Substitutions in a minibinder against SsrA-binding protein

The binder covered a mixed surface on SsrA-binding protein from Bacteria candidate phyla. Aromatic side chains projected from the target's strands, polar loops lay beside them, and a charged helix near the C-terminus offered exposed leucines. All structures and outcomes here were computed rather than measured, so the effects on binding may be mistaken.

Target sequence: MGEFVIATNKRAYHDYELLAQYEAGIVLTGNEIKAVRAKKVNLQGSFARVRYTRDVGEPELVVFNLHIGAGEIPTRTRKLLLHRGEIQKLIGKLQEKRLTLIPVRLYLKRGRAKLELGLGRGRKQYEKRERLKQKHRKRDLERELRAS

Starting 93-residue binder: DEEEEEKEEKKILLKILAELLKLALDALDEGDDKKMKKYLKEIVKELKKKYGDDKEKQYKMFYQLYQIFLNVGYMTNFDVQEIYIFVYEEIER

The two are predicted to dock like this:
Amino acid sequence: MGEFVIATNKRAYHDYELLAQYEAGIVLTGNEIKAVRAKKVNLQGSFARVRYTRDVGEPELVVFNLHIGAGEIPTRTRKLLLHRGEIQKLIGKLQEKRLTLIPVRLYLKRGRAKLELGLGRGRKQYEKRERLKQKHRKRDLERELRAS
Amino acid sequence: DEEEEEKEEKKILLKILAELLKLALDALDEGDDKKMKKYLKEIVKELKKKYGDDKEKQYKMFYQLYQIFLNVGYMTNFDVQEIYIFVYEEIER
Repeated sequence: MGEFVIATNKRAYHDYELLAQYEAGIVLTGNEIKAVRAKKVNLQGSFARVRYTRDVGEPELVVFNLHIGAGEIPTRTRKLLLHRGEIQKLIGKLQEKRLTLIPVRLYLKRGRAKLELGLGRGRKQYEKRERLKQKHRKRDLERELRAS
Repeated sequence: DEEEEEKEEKKILLKILAELLKLALDALDEGDDKKMKKYLKEIVKELKKKYGDDKEKQYKMFYQLYQIFLNVGYMTNFDVQEIYIFVYEEIER
């Protein structure tokens, strides 16, 4: 395929039922492109949404909380590039309850950074946080806080 | 000496922030957005108290905090989506 994988969001495959996938371009600065090539990328916790521009009210796709180790704010909001027709189809699908767009892979394709988005339904939405409060996870949290 | 004191101060801050984040997540579980936002505002107040106007350090500390929660499974990506934009806006305020 000529793709070079930079980062994968492994937790997304376990947390979500992925119903569809989309390939988007991502608008990066020169320093961010260098950081991507150096694999200074973390997709964990990132998510994408459609928002409307103030001036013309047209939909755009953005990614929040994507960590690229460059610049003052590595998690700055970044514009994603997807054809308007595809964005319009996404808007319709995202109106369905509990659907979200999750970055699952960032890769280089012919020298350009691409972000694979999964249209996902949360697997664990109905269980709230009962399993998260298990005693061993509290111990793990305390251990990791000390290790920082 | 100074490096050891800074490392210890960071650990203390991280523990304070972790307790506040646990409370925010409990409030999120209960559906109490006002209480959740109260604790998130307290997190940002602690970050600004330590780092002043250095937003880069504020973002880095908050990022470190919730990545730890994610790594051990105490948070999910849905939890991040519920809190991230609010905290980002509070830091920028």

At the start, binder helix 4 lay against target Y16, F47 and F64. Helix 3 met the loops bearing target N42, Q44 and N65, and joined helix 1 in covering target L141 and L145. Each variant was compared with its parent, the best design up to that point.

The variant combining Y63V and Q81R was far inferior by the score. In the parent, binder Y63 in helix 3 hydrogen-bonded to target N42 and packed against H67 and T75. Binder Q81 in helix 4 hydrogen-bonded to target Y16 and T100 and touched F47. Valine is short and has no hydroxyl, while arginine adds length and charge. The variant could not be placed reliably on the target, and neither substitution could be blamed alone.

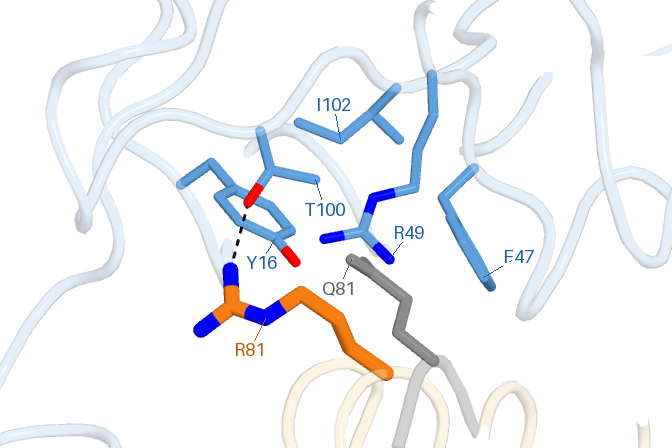
Binder Q81R near target Y16, F47, R49 and T100, with the old side chain gray, the new one orange and target residues blue. Only one of the repeated predictions is pictured each time, with dashes for its possible hydrogen bonds; only those that persist from model to model count as bonds in the text.

F78Y with Y84K was predicted to destabilize the complex greatly. Both positions lay in helix 4, where binder F78 had rested on target Y16 and G122. Binder Y84 had packed against target F47, F64 and N65 and hydrogen-bonded to the backbone of T75. No dependable binding geometry emerged. Placing charged lysine against two phenylalanines was a plausible cause, although the added hydroxyl at 78 could have contributed.

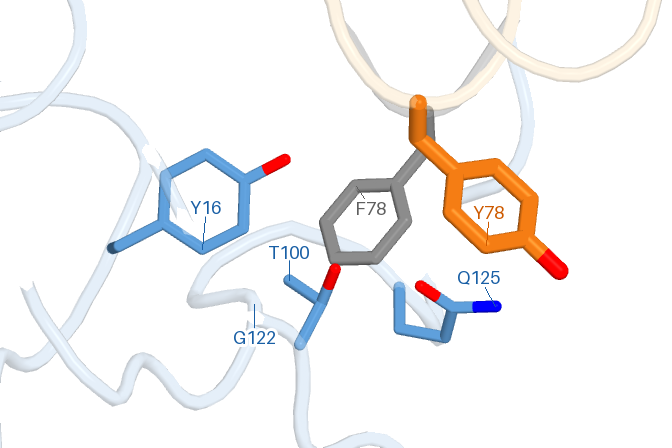
Binder F78Y, laid onto the parent's pose, with target Y16, T100 and G122.

A much weaker binder was expected from E56K and Y84E together. Binder E56 in helix 3 had sat close to target E72, so lysine might have relieved a repulsion. Glutamate at 84, however, replaced the ring that lay on target F47 and F64 with a charge that is costly to bury. The placement was again uncertain, and any benefit at 56 could not be seen.

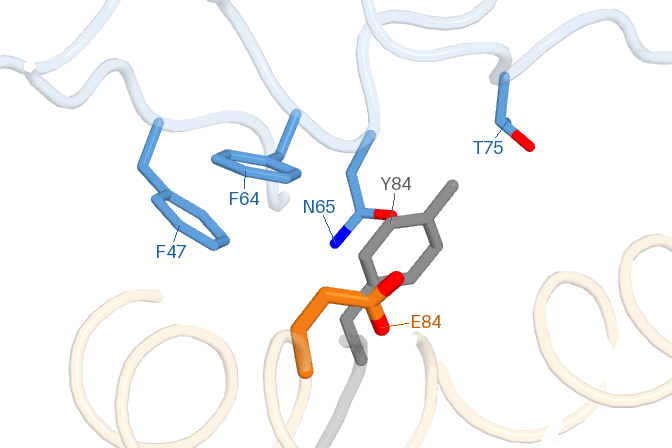
Binder Y84E with target F47, F64, N65 and T75.

Y66I was predicted to stabilize the complex greatly. Binder Y66 in helix 3 had packed against and hydrogen-bonded to target N65, whereas isoleucine made no lasting contact with the target. Elsewhere, binder Y63 reached target N65, binder K60 met target P74, and binder K22 met target L141, while binder Y84 lost its hydrogen bond. Removing the bulky ring may have let the helices settle more closely, though the contacts did not fully explain the gain. This variant became the parent.

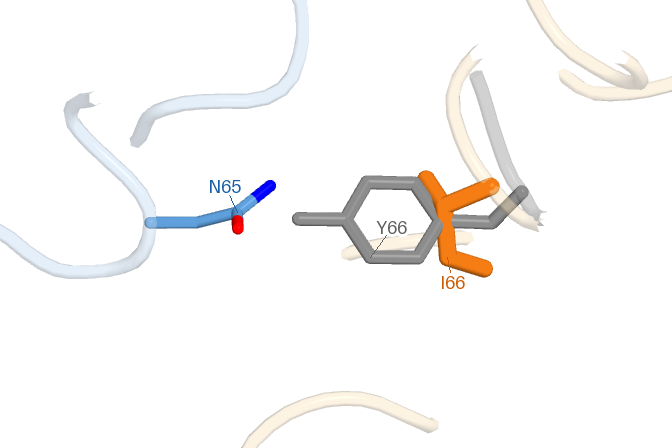
Binder Y66I beside target N65.

V80M left the score essentially unchanged. Binder V80 in helix 4 only grazed target G45, F47 and N65, and the longer methionine packed against G45 and F47. However, binder Q67 and L70 lost contacts with target Q44, perhaps offsetting the fuller packing. Valine was retained.

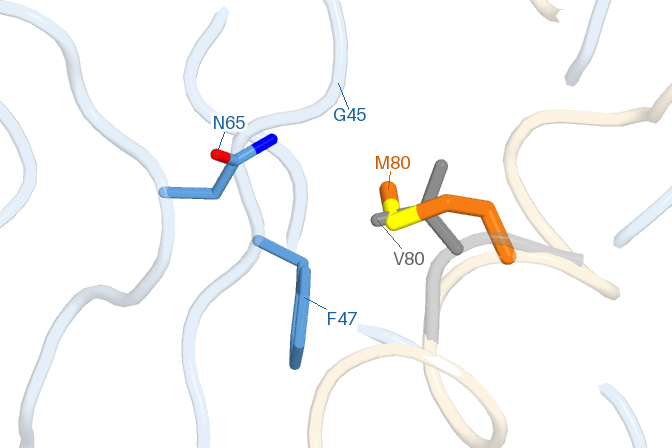
Binder V80M with target G45, F47 and N65.

The pair L28K and N77L ranked as far inferior by the score. Binder L28 in helix 1 had touched target R129, but lysine, which shares arginine's charge, did not. Binder N77, at the start of helix 4, had hydrogen-bonded to the backbone of target G45 and S46. Leucine gave up those bonds and lay against target R11, A12, D15 and Y16, with a backbone hydrogen bond to D15. Either substitution could have caused the decline.

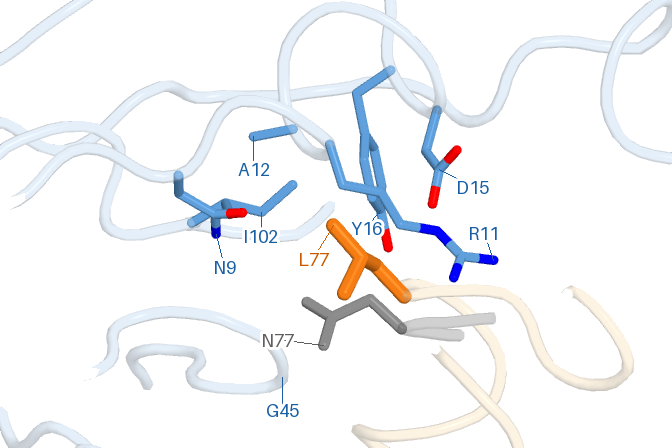
Binder N77L with target R11, A12, D15, Y16 and G45.

Y63A and N71F, both in helix 3, were together predicted to cause a large destabilization. Alanine at 63 kept only the contact with target T75, losing the packing on N65 and H67 and the hydrogen bond to N42. Phenylalanine at 71 exchanged a hydrogen bond with target Q44 for packing on E144. Binder Q67 also lost its bond to the backbone of target Q44. The polar loops thus had fewer partners, which probably mattered, though the two effects were not separated.

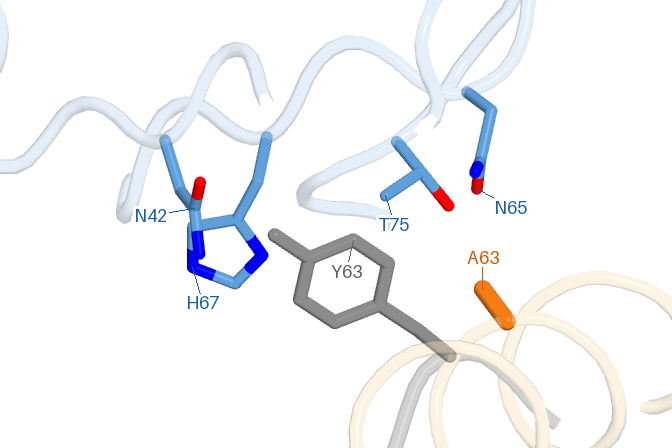
Binder Y63A with target N42, N65, H67 and T75.

With Y74L, expected binding was neither stronger nor weaker. Binder Y74, in the loop between helices 3 and 4, packed against target R137, K138 and L141. Leucine kept the latter two contacts, and its backbone hydrogen-bonded to target R131. An aliphatic side chain apparently covered this patch about as well as a ring. The parent stayed the same.

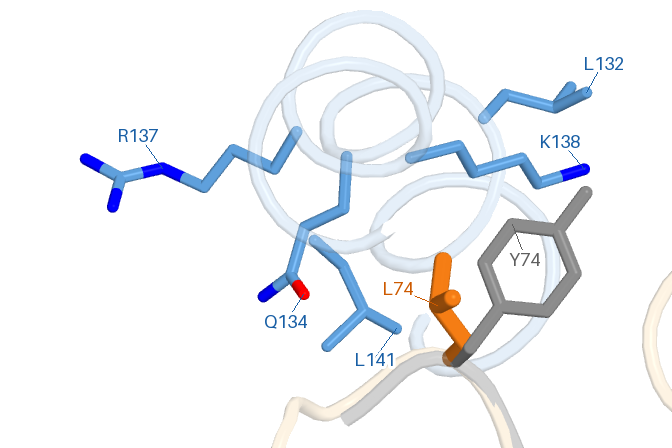
Binder Y74L with target R137, K138 and L141.

Y84Q was expected to yield a much weaker binder. Glutamine still touched target F47 and N65 and added a hydrogen bond to N65, but it lost F64. This single substitution isolated position 84 and suggested that a polar bond could not replace a broad ring against the target's phenylalanines. That reading also fitted the lysine and glutamate variants.

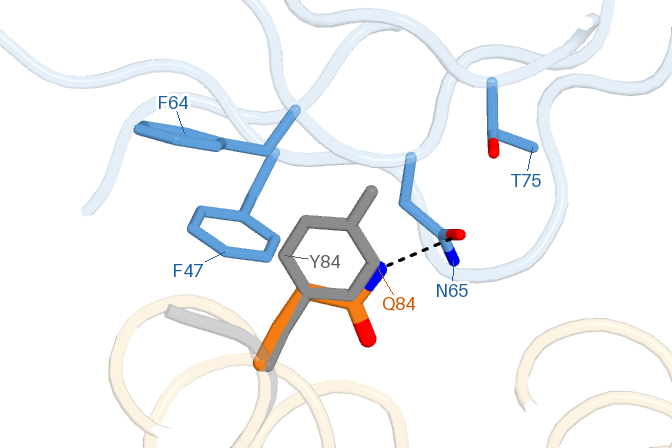
Binder Y84Q with target F47, F64, N65 and T75.

F78T together with Q81P was superior by the score. Threonine at 78 kept the contacts with target Y16 and G122 and added D15. Proline at 81 stayed against target F47 but gave up the hydrogen bonds to Y16 and T100. Nearby, binder N77 gained a hydrogen bond to target D15, and the backbone of binder M75 bonded to target R11. Smaller side chains may have allowed the start of helix 4 to approach this region differently, but neither substitution could take the credit alone. Both were carried into the new parent.

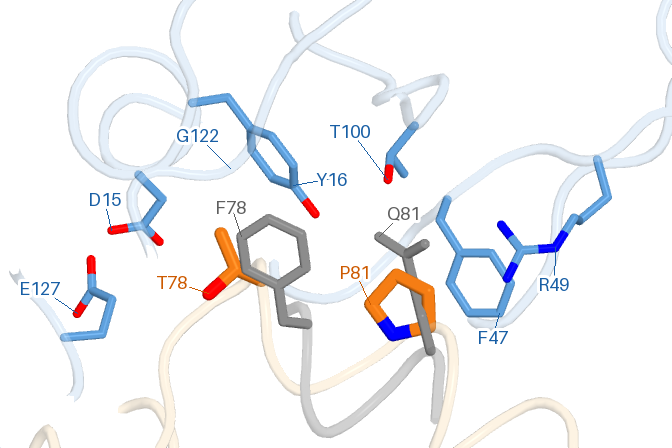
Binder F78T and Q81P with target D15, Y16, F47, T100 and G122.

T78D had no clear effect on the predicted stability of the complex. Aspartate preserved the packing on target Y16 and G122 and formed a salt bridge with K128, but it also sat near the negative D15. Meanwhile binder D29 lost its salt bridge with target R131. The electrostatic gains and losses may have cancelled, and threonine remained.

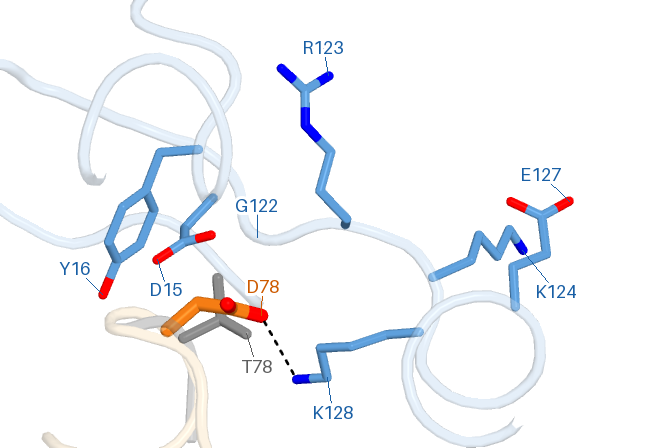
Binder T78D with target D15, Y16, G122 and K128.

Combining L70A with Y74K was predicted to be strongly destabilizing. Binder L70 in helix 3 had packed against target Q44, and binder Y74 against target R137, K138 and L141. Alanine removed much of the first side chain, and lysine brought positive charge to an already basic patch. These were possible causes only, since the model found no trustworthy arrangement for the complex.

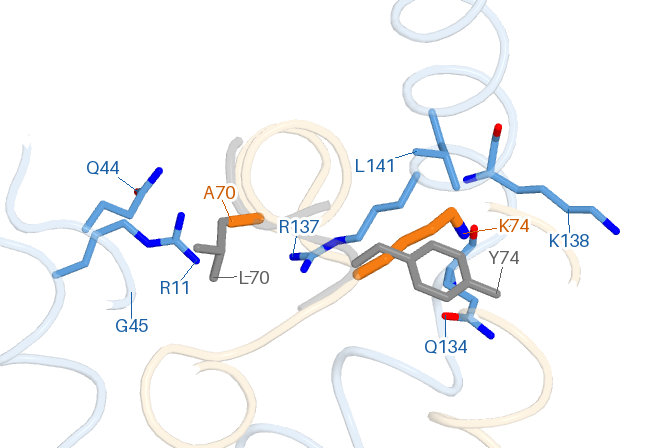
Binder L70A and Y74K, laid onto the parent's pose, with target Q44, R137, K138 and L141.

K15R scored about level with the parent. Binder K15 in helix 1 had no persistent target contact. Arginine formed a salt bridge with target E142 but also approached the positive R146. An exposed ion pair often contributes little, especially beside a like charge, and the substitution was not kept.

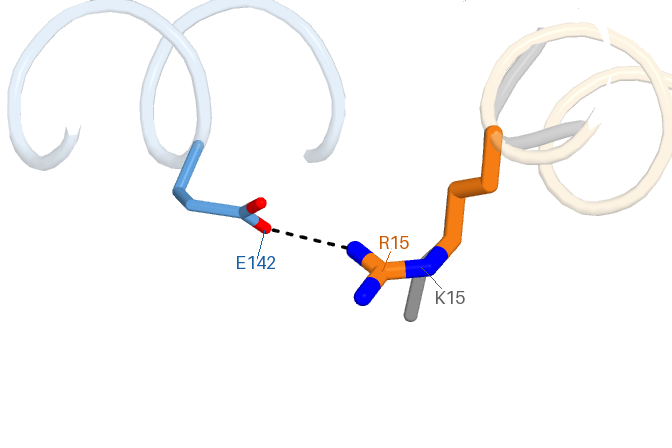
Binder K15R beside target E142.

The variant with Y74L and N77M was expected to bind about as well as the parent. Leucine at 74 packed against target L132, R137 and L141. Methionine at 77 lost asparagine's side-chain hydrogen bonds to target N9, D15 and G45, but kept the backbone bonds to D15 and Y16 and spread over R11, Y16, Q44 and G45. Packing may have compensated for the lost bonds, so the earlier result with N77L did not imply a general need for polarity here. Neither substitution was adopted.

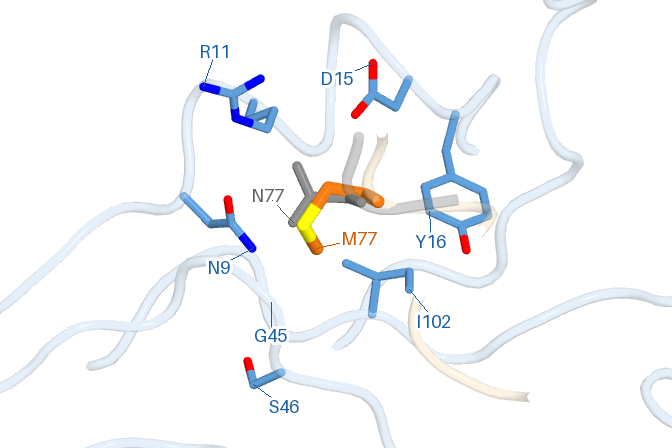
Binder N77M with target N9, R11, D15, Y16 and G45.

Y74L alone, now in the parent carrying T78 and P81, again left predicted stability about the same. Leucine held on to target R137 and L141 but lost K138 and the backbone bond to R131. Covering L141, which leucine did in every variant that carried it, seemed to be sufficient. Tyrosine stayed.

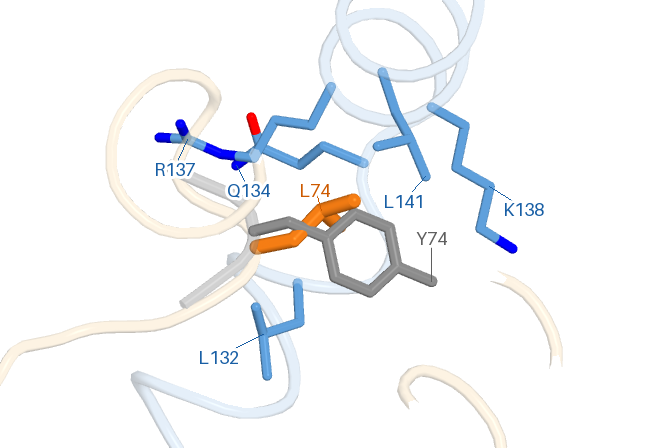
Binder Y74L with target L132, R137, K138 and L141.

The best design overall carried Y66I, F78T and Q81P. It was far superior to the starting design by the score, and its interface was predicted with confidence.

Final sequence: DEEEEEKEEKKILLKILAELLKLALDALDEGDDKKMKKYLKEIVKELKKKYGDDKEKQYKMFYQLIQIFLNVGYMTNTDVPEIYIFVYEEIER

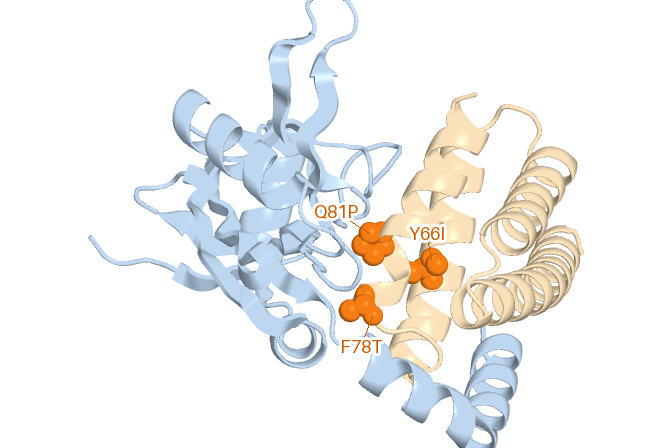
The whole final complex, with the target pale blue, the binder pale orange and the side chains that differ from the start as orange spheres.

The predictions favored an aromatic side chain at binder position 84 against target F47 and F64, and disfavored polar or charged replacements there. They also favored keeping binder Y63, L70 and N71 against the loops around target N42 and Q44, although these were changed only in pairs. Binder Q67 supplied further hydrogen bonds there but was never varied. Isoleucine was preferred to tyrosine at 66, as was the compact pair of threonine and proline at 78 and 81. Position 74 accepted tyrosine or leucine over target L141, and 77 accepted asparagine or methionine. Lysine at 28 or 74 and arginine at 81 appeared only in poorly ranked pairs and warranted caution. Extra bulk at 80 and new salt bridges from 15 or 78 brought no predicted advantage.